# Substitutions in a minibinder against a bacterial DUF7831 domain-containing protein

The target was a bacterial DUF7831 domain-containing protein, possibly just one domain of it.

Target sequence: MPLEYRKWITREMLQAEPDTLFVFGDNLQRKGLGGQAKSMRGEPNAIGIPTKKRPSNNEDAFFTDQDLDEVRNEIDSEFRRLEAHLIAGGFVVWPEDGIGTGFADLPRRAPKFWDYLEGNRSRLERITS

Starting binder: MKSIAQQIAELKKTATPEEMRAFVRENKAAVEKAVGSPNLTDDDLDILADFFYEYPIGPDNKKYFKGE

Predicted complex (target, then binder):
Amino acid sequence: MPLEYRKWITREMLQAEPDTLFVFGDNLQRKGLGGQAKSMRGEPNAIGIPTKKRPSNNEDAFFTDQDLDEVRNEIDSEFRRLEAHLIAGGFVVWPEDGIGTGFADLPRRAPKFWDYLEGNRSRLERITS
Amino acid sequence: MKSIAQQIAELKKTATPEEMRAFVRENKAAVEKAVGSPNLTDDDLDILADFFYEYPIGPDNKKYFKGE
């Protein structure tokens, strides 16, 4: 299926599948090798979607719903790349555990932000009919 | 005899996002052929139009214009 879910995403996978886009939970500064970024950041086919403000686990680094309007355009831009790739017959890999589900904990900290991300992810599933 | 990719690149210099959407919808068959995907919905075409408008024709989107 064009949108695939994988549990153990490795850098070797990204390098072996250069025409597949791999998604990871990122931060607005686009820095650091924590979490999912450890195996993905730096690869040309890695797509980082911001799920927190900074590469930190301090409480002020996490999003709340008040952040959504300011981040929406950056989120939309990344999803537009994924959607266009799928429409053109390409493959996208999403982390099986999701993005923003670790310390960022978007379902609890930012439920509207979470709903927005999940709506966009669900749209990816529908594009490949 | 400009390709659809060339026409999009030229239009983008002067068009609004809405004008790009209209162009892509009006040229559905050519866009479907260029990206290699038949039977695109209006939603799909709008997604592609917004993508082409936002990103320059280059490494990020050149690969989506097959045979161009």
């Amino acid at each position: 299926m064009p949108l695939e879910y994988r549990k153990w995403i490795t850098r070797e996978m990204l390098q072996a599948e250069p025409d597949t886009l791999f998604v990871f939970g990122d931060n607005l500064q686009r820095k650091g090798l924590g979490g999912q970024a450890k195996s993905m950041r730096g690869e040309p086919n890695a797509i980082g979607i911001p799920t927190k403000k900074r590469p930190s686990n301090n409480e002020d680094a996490f999003f709340t719903d008040q952040d959504l309007d300011e981040v929406r355009n950056e989120i939309d831009s990344e999803f537009r790349r994924l959607e266009a790739h799928l429409i053109a017959g390409g493959f996208v890999v999403w982390p099986e555990d999701g993005i923003g589900t670790g310390f960022a904990d978007l379902p609890r900290r930012a439920p509207k932000f979470w709903d927005y991300l999940e709506g966009n992810r669900s749209r990816l599933e529908r594009i490949t009919s | 005899m400009k390709s659809i990719a060339q026409q999009i690149a030229e239009l983008k210099k002067t068009a609004t996002p809405e004008e790009m959407r209209a162009f892509v919808r009006e040229n559905k068959a050519a866009v479907e052929k260029a990206v290699g995907s038949p039977n695109l919905t209006d939603d799909d075409l709008d997604i592609l139009a917004d993508f082409f408008y936002e990103y320059p024709i280059g490494p990020d989107n050149k690969k989506y214009f097959k045979g161009e």

All structures and binding outcomes here came from computational prediction, and none from measurement.

## Around target Ser77 and Arg80

Trial 1 made p.Tyr55Phe in the loop after binder helix 3. The tyrosine had hydrogen bonded to the side chain and backbone of target Ser77 and rested against target Arg81. The substitution was predicted to stabilize the complex, and this variant became the parent, the design on which further trials were built. Phe55 lay against both target residues without the hydrogen bonds, while binder Asp50 eased away from target Arg80. The ring was probably the useful part, with the hydroxyl's bonds failing to repay the cost of taking it out of water.

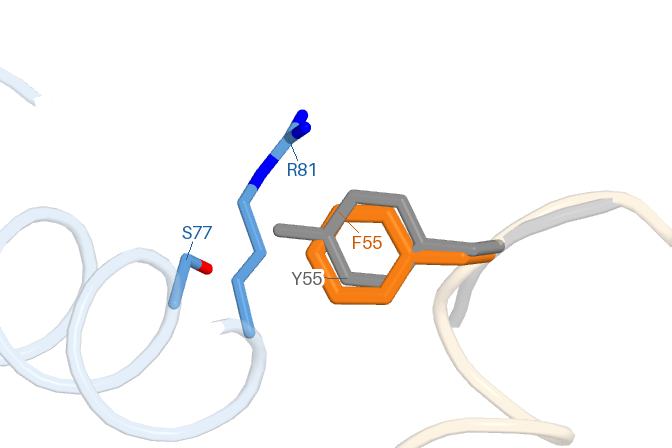
The p.Tyr55Phe substitution beside target Ser77 and Arg81, with the old side chain in gray, the new one in orange and target residues in blue. Here and below, any dashes link polar atoms that lie close in one sampled model; only those that persist from model to model count as bonds in the text.

Trial 2 combined p.Ile47Asp, p.Glu54Asn and p.Phe55Val. On helix 3, Ile47 had sat among target Glu83, Ile87, Arg123 and Ile127, and Glu54 had formed a hydrogen bond with target Ser77 and a salt bridge with target Arg80. Phe55 had covered target Ser77 and Arg81. The set was predicted to be strongly deleterious, and no reliable binding mode emerged. A carboxylate pushed between two isoleucines and beside a glutamate is a plausible culprit, though the other substitutions also removed a charge and a ring.

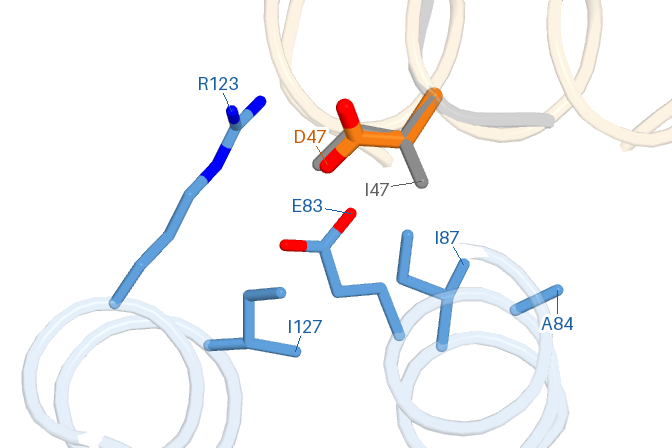
Binder p.Ile47Asp, overlaid on the parent's pose, among target Glu83, Ile87, Arg123 and Ile127.

Trial 3 tested p.Glu54Phe alone, replacing the partner of target Ser77 and Arg80. It was predicted to destabilize the complex severely. The binder could not be placed with confidence, which suggests that this polar site suits a carboxylate far better than a bulky ring with no charge to offer the arginine.

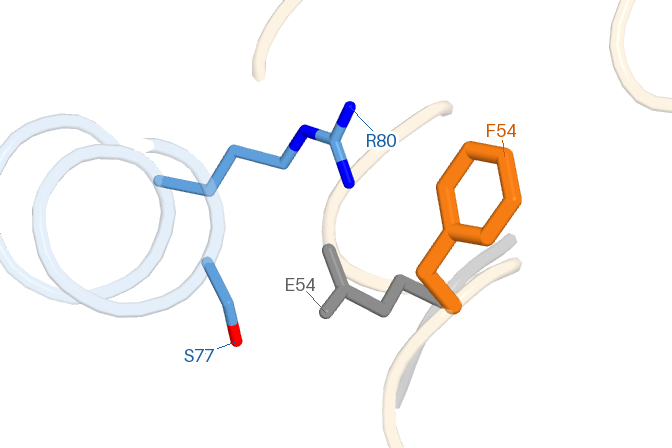
Binder p.Glu54Phe next to target Ser77 and Arg80.

## Helix 3 and the surface around target Ile87

Trial 4 brought together p.Ser37Arg, p.Asp44Gln and p.Phe55Tyr. Loop residue Ser37 had hydrogen bonded to the backbone of target Ile87, Asp44 on helix 3 had leaned on that isoleucine, and Phe55 had met target Ser77 and Arg81. Together they were predicted to be deleterious. Arg37 kept the backbone bond and reached target Ala88, Gln44 added a bond to the backbone of target Ile127, and Tyr55 bonded to the backbone of target Ser77. Binder Leu40 lost target Ile87, while binder Asp50 regained target Arg80. Undoing trial 1 likely explains some of the loss, leaving the other two substitutions hard to judge.

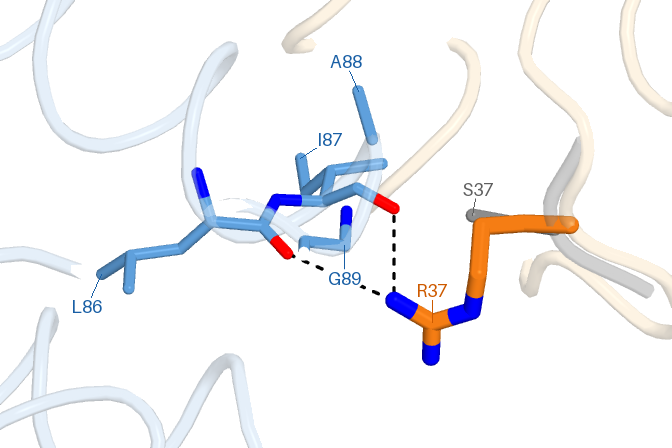
Binder p.Ser37Arg near target Leu86, Ile87, Ala88 and Gly89.

Trial 5 paired p.Leu48Phe with p.Asp50Gln on helix 3. Leu48 had nestled against target Ala84 and Ile87, whereas Asp50 had only grazed target Arg80. A large destabilization of the complex was predicted, with no trustworthy docked arrangement. Since the leucine was the more engaged residue, a rigid ring crowding its site seems the likelier cause, but the two effects were not separated.

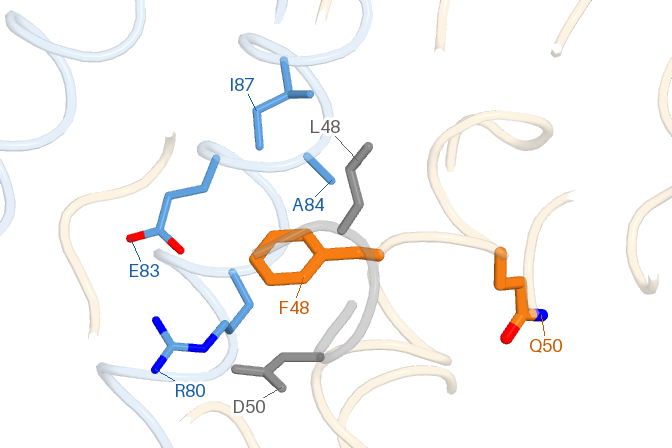
Binder p.Leu48Phe and p.Asp50Gln facing target Arg80, Glu83, Ala84 and Ile87.

In trial 6, p.Asp44Gly removed a side chain that had rested on target Ile87. This was predicted to be highly deleterious, and the binder's position became uncertain. Glycine leaves nothing to cover the isoleucine, and its flexibility may also have loosened the first turns of helix 3.

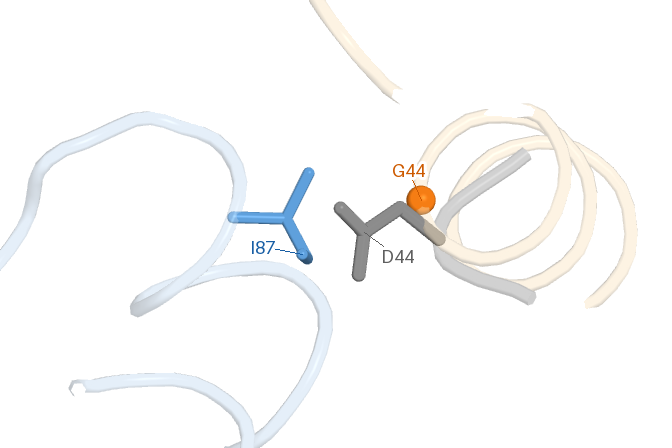
Binder p.Asp44Gly beside target Ile87.

Trial 7 made p.Phe51Val farther along helix 3, where the ring had spanned target Arg80, Arg81 and Ala84. The substitution was predicted to destabilize the complex greatly. No dependable pose remained. Valine is probably too short to cover the alanine and the hydrocarbon stems of the arginines, and its branching near the backbone suits a helix poorly.

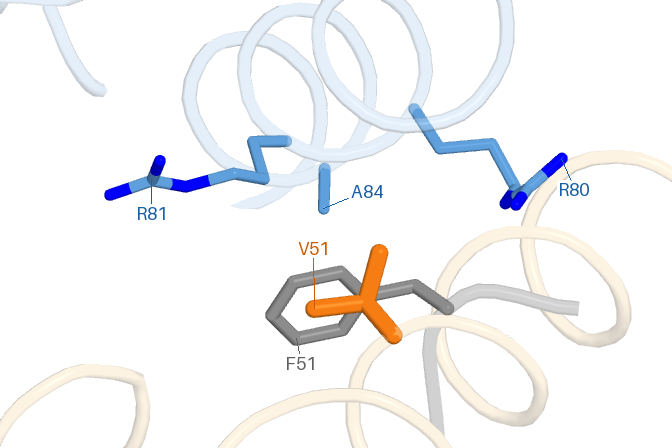
Binder p.Phe51Val opposite target Arg80, Arg81 and Ala84.

Trial 8 lengthened two neighbors on helix 3 with p.Asp43Glu and p.Asp44Gln. Asp43 had made no lasting contact with the target, and Asp44 had touched target Ile87. The pair was predicted to be beneficial, and both were carried into the new parent. Glu43 formed a salt bridge with target Arg126 and touched target Ile127. Gln44 stayed on target Ile87, reached target Ile127 and hydrogen bonded to the latter's backbone. An extra methylene apparently let each side chain reach this second target helix, though neither can be credited alone.

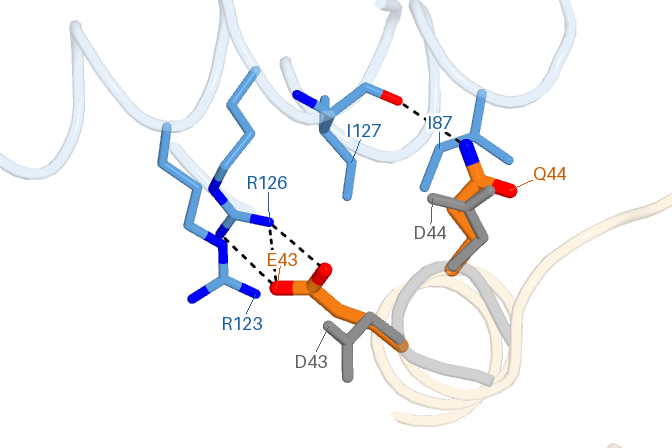
Binder p.Asp43Glu and p.Asp44Gln with target Ile87, Arg123, Arg126 and Ile127.

Trial 9 introduced p.Leu48Met and p.Lys63His. Leu48 had contacted target Ala84 and Ile87, and Lys63, in the binder's C-terminal loop, had brushed target His85. This variant was predicted to destabilize the complex. Met48 kept the leucine's partners and His63 settled against target Asp19 and His85, so the contacts did not explain the loss. The more flexible methionine may have cost more to hold in place.

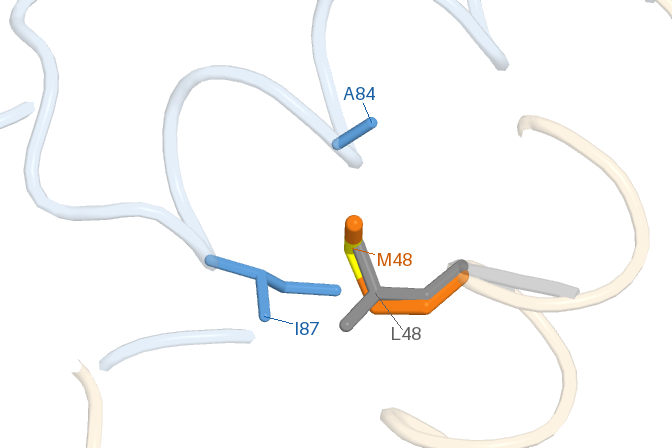
Binder p.Leu48Met against target Ala84 and Ile87.

Trial 10 combined p.Ser37Asn, p.Ile47Leu and p.Leu48Gln. Ser37 had bonded to the backbone of target Ile87, Ile47 had touched target Glu83, Ile87 and Ile127, and Leu48 had lain on target Ala84 and Ile87. The effect was predicted to be severely deleterious, without a credible bound structure. Burying a polar amide at position 48 is a reasonable suspect, although the altered shape at 47 or the loop substitution could have contributed.

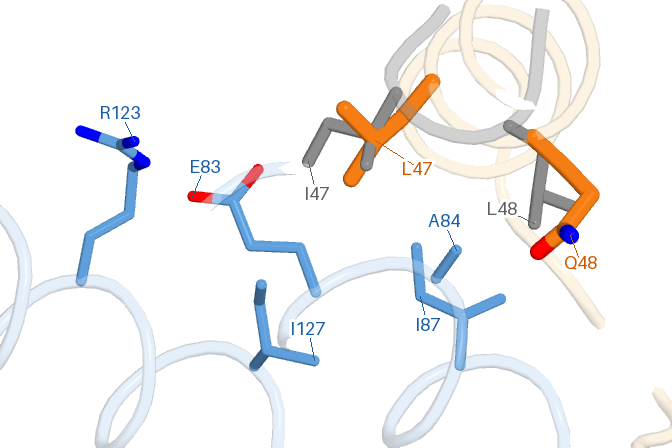
Binder p.Ile47Leu and p.Leu48Gln near target Glu83, Ala84, Ile87, Arg123 and Ile127.

## The ends of helix 3 and the C-terminal loop

Trial 11 made p.Phe55Ala and p.Lys63Arg. Phe55 had covered target Ser77 and Arg81, while Lys63 had scarcely reached target His85. These substitutions were predicted to destabilize the complex. Ala55 had no persistent partner and Arg63 only skimmed target Pro18, Leu21 and His85, although binder Asp50 returned to target Arg80. Losing the ring's packing was the most likely reason.

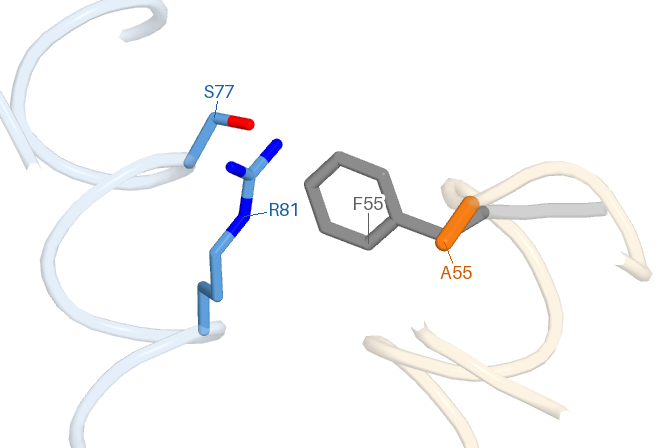
Binder p.Phe55Ala beside target Ser77 and Arg81.

Trial 12 tried p.Gln44Trp, p.Phe55Tyr and p.Lys63Thr. Gln44 had touched target Ile87 and Ile127 and bonded to the latter's backbone, Phe55 had rested on target Ser77 and Arg81, and Lys63 had grazed target His85. The combination was predicted to be strongly deleterious. Trp44 met both isoleucines without the hydrogen bond, Tyr55 bonded to target Ser77 but left target Arg81, and Thr63 stayed marginal. The binder shifted, separating its Glu43 from target Arg126 and its Glu54 from target Ser77. The large indole may have levered helix 3 out of position, compounding the less favorable tyrosine.

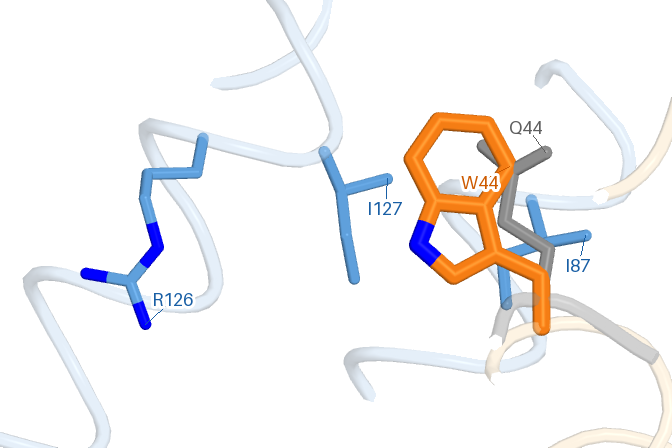
Binder p.Gln44Trp among target Ile87, Arg126 and Ile127.

Trial 13 comprised p.Leu11Phe in helix 1, p.Glu54Ser in helix 3 and p.Asp60Glu in the following loop. Of the old residues, only Glu54 had consistently engaged the target, at Ser77 and Arg80. The prediction was for a deleterious effect. Ser54 hydrogen bonded to target Arg80, Glu60 formed a salt bridge with target Arg81, and Phe11 stayed off the interface. The new ion pair probably did not make up for the lost charge and reach at position 54.

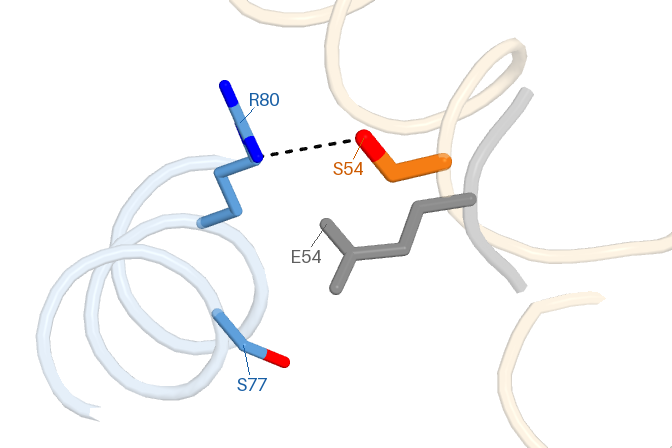
Binder p.Glu54Ser next to target Ser77 and Arg80.

Trial 14 altered helix 3 with p.Gln44Asp, p.Ile47Asp and p.Phe51Ile. Gln44 and Ile47 had shared target Ile87 and Ile127, Ile47 had also met target Glu83, and Phe51 had lain across target Arg80, Arg81 and Ala84. The substitutions were predicted to destabilize the complex heavily, and no convincing pose was found. As in trials 2 and 7, a charge at 47 or a missing ring at 51 could have been responsible, and the shorter residue at 44 also undid part of trial 8.

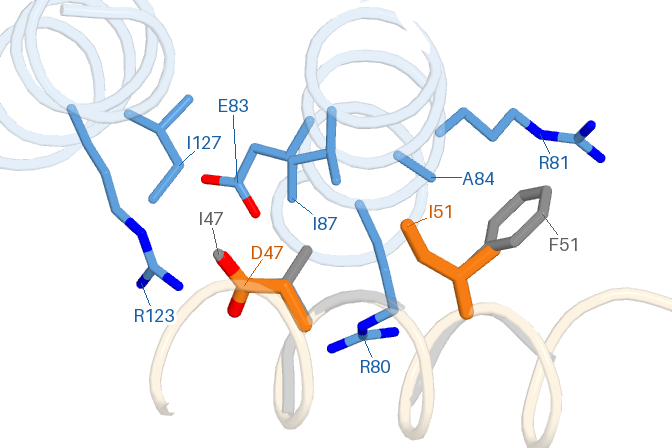
Binder p.Ile47Asp and p.Phe51Ile, overlaid on the parent's pose, with target Arg80, Arg81, Glu83, Ala84, Ile87 and Ile127.

In trial 15 the substitutions were p.Gln6Glu, p.Glu54Ser and p.Phe55Gly. Gln6 in helix 1 had no regular target partner, Glu54 had held target Ser77 and Arg80, and Phe55 had touched target Ser77 and Arg81. This set was predicted to be highly deleterious. Ser54 hardly reached target Arg80, and neither Glu6 nor Gly55 kept any contact. Giving up the salt bridge and the ring together presumably released this end of helix 3, which would fit the smaller losses in trials 11 and 13, where one of the two residues remained.

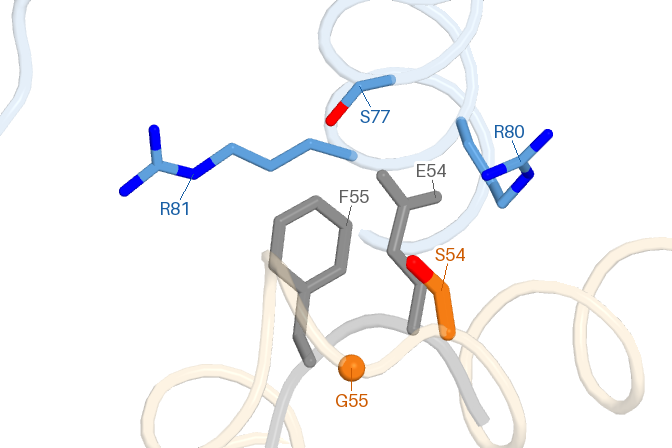
Binder p.Glu54Ser and p.Phe55Gly by target Ser77, Arg80 and Arg81.

## Toward target Ala88, Arg123 and Arg126

Trial 16 joined p.Ser37Asn, p.Glu43Ile and p.Lys66Arg. Ser37 had bonded to the backbone of target Ile87, Glu43 had paired with target Arg126 and touched target Ile127, and loop residue Lys66 had lightly met target Ala88. They were predicted to destabilize the complex. Asn37 preserved the backbone bond and Arg66 made one to target Ala88, but Ile43 found no stable partner. Binder Leu40 also left target Ile87, and binder Gln44 lost its bond to target Ile127. The losses around the start of helix 3 likely outweighed the gain in the tail.

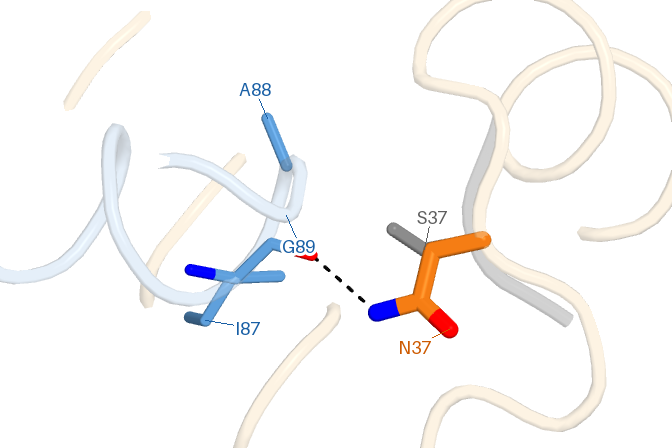
Binder p.Ser37Asn near target Ile87, Ala88 and Gly89.

Trial 17 introduced p.Val35Ile, p.Ile47Met and p.Asp60Glu. Val35 in helix 2 had touched target Ala88, Ile47 had contacted target Glu83, Ile87 and Ile127, and Asp60 had lacked a consistent partner. The trio was predicted to stabilize the complex, and all three passed into the parent. Ile35 stayed on target Ala88, and Met47 added target Arg123 to the isoleucine's contacts. Glu60 made no lasting contact, unlike in trial 13. The longer, pliable methionine may have filled the space between the target helices better, but its contribution was not isolated.

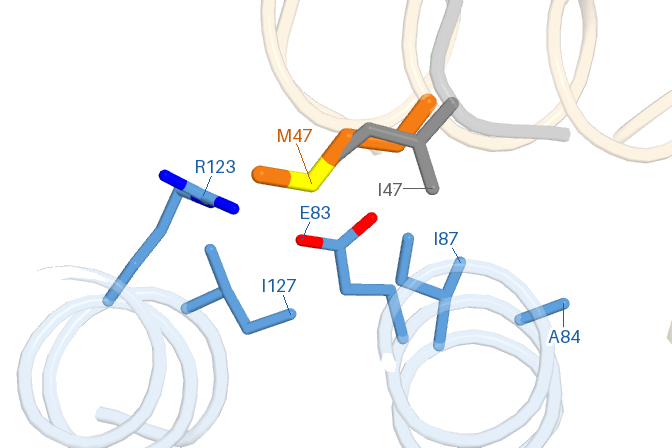
Binder p.Ile47Met among target Glu83, Ala84, Ile87, Arg123 and Ile127.

Trial 18 made only p.Ser37Gln, at the serine that had bonded to the backbone of target Ile87. It was predicted to be roughly neutral, and the parent was retained. Gln37 instead touched target Ala88 and bonded to its backbone, while binder Lys66 lost its own bond there and binder Leu40 left target Ile87. The gains and losses seem to have cancelled.

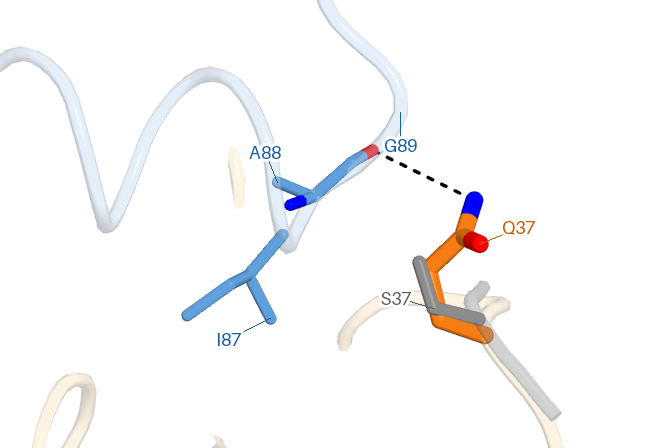
Binder p.Ser37Gln beside target Ile87, Ala88 and Gly89.

Trial 19 exchanged an acid for its amide with p.Glu43Gln, where the glutamate had formed a salt bridge with target Arg126. The substitution was predicted to be strongly deleterious, leaving no well-defined bound position. That points to the charge mattering here. However, earlier designs with Asp43 or Ile43 had docked without this bridge, so its loss did not fully explain the size of the effect.

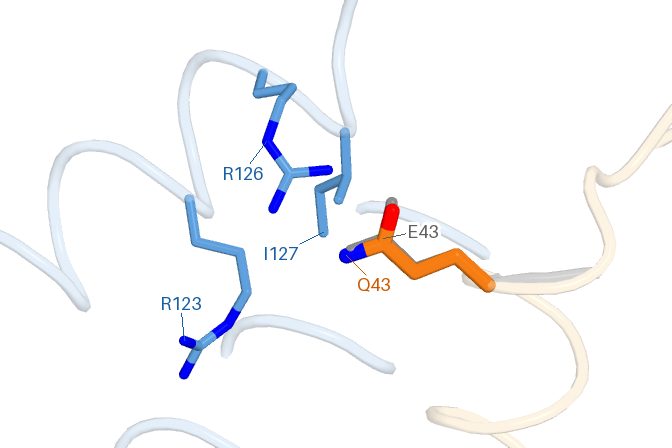
Binder p.Glu43Gln, overlaid on the parent's pose, near target Arg123, Arg126 and Ile127.

## The whole interface

The best design overall came from trial 17, and its complex was predicted to be far more stable than the starting one, with a confidently modelled interface. It carried p.Val35Ile, p.Asp43Glu, p.Asp44Gln, p.Ile47Met, p.Tyr55Phe and p.Asp60Glu.

Final binder: MKSIAQQIAELKKTATPEEMRAFVRENKAAVEKAIGSPNLTDEQLDMLADFFYEFPIGPENKKYFKGE

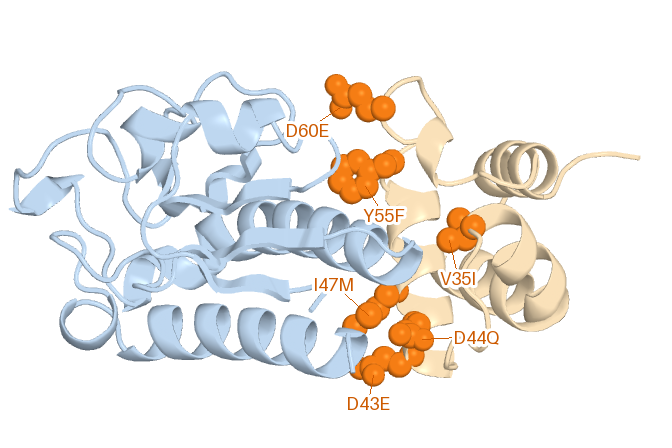
The final complex, with the target in pale blue, the binder in pale orange and side chains that differ from the start as orange spheres.

The predictions favored a nonpolar stripe along binder helix 3 and just beyond it. That meant methionine or isoleucine at 47 against target Ile87 and Ile127, leucine at 48 on target Ala84 and Ile87, and phenylalanines at 51 and 55 against target Arg81. At 55, phenylalanine was preferred to tyrosine despite the latter's hydrogen bonds.

At the ends of the stripe, they favored polar side chains with enough reach: glutamate at 43 for target Arg126, glutamine at 44 for the backbone of target Ile127, and glutamate at 54 for target Ser77 and Arg80. Binder Ile35, Ser37, Leu40, Tyr64 and Lys66 completed the rim around target His85, Ile87 and Ala88. Position 37 tolerated glutamine, while 40 and 64 were never varied.

Single substitutions argued against glycine at 44, valine at 51, phenylalanine at 54 and glutamine at 43. With less certainty, because the evidence came from combinations, the predictions also disfavored charged or polar residues at 47 and 48, bulky rings at 44 and 48, and small side chains at 54 and 55.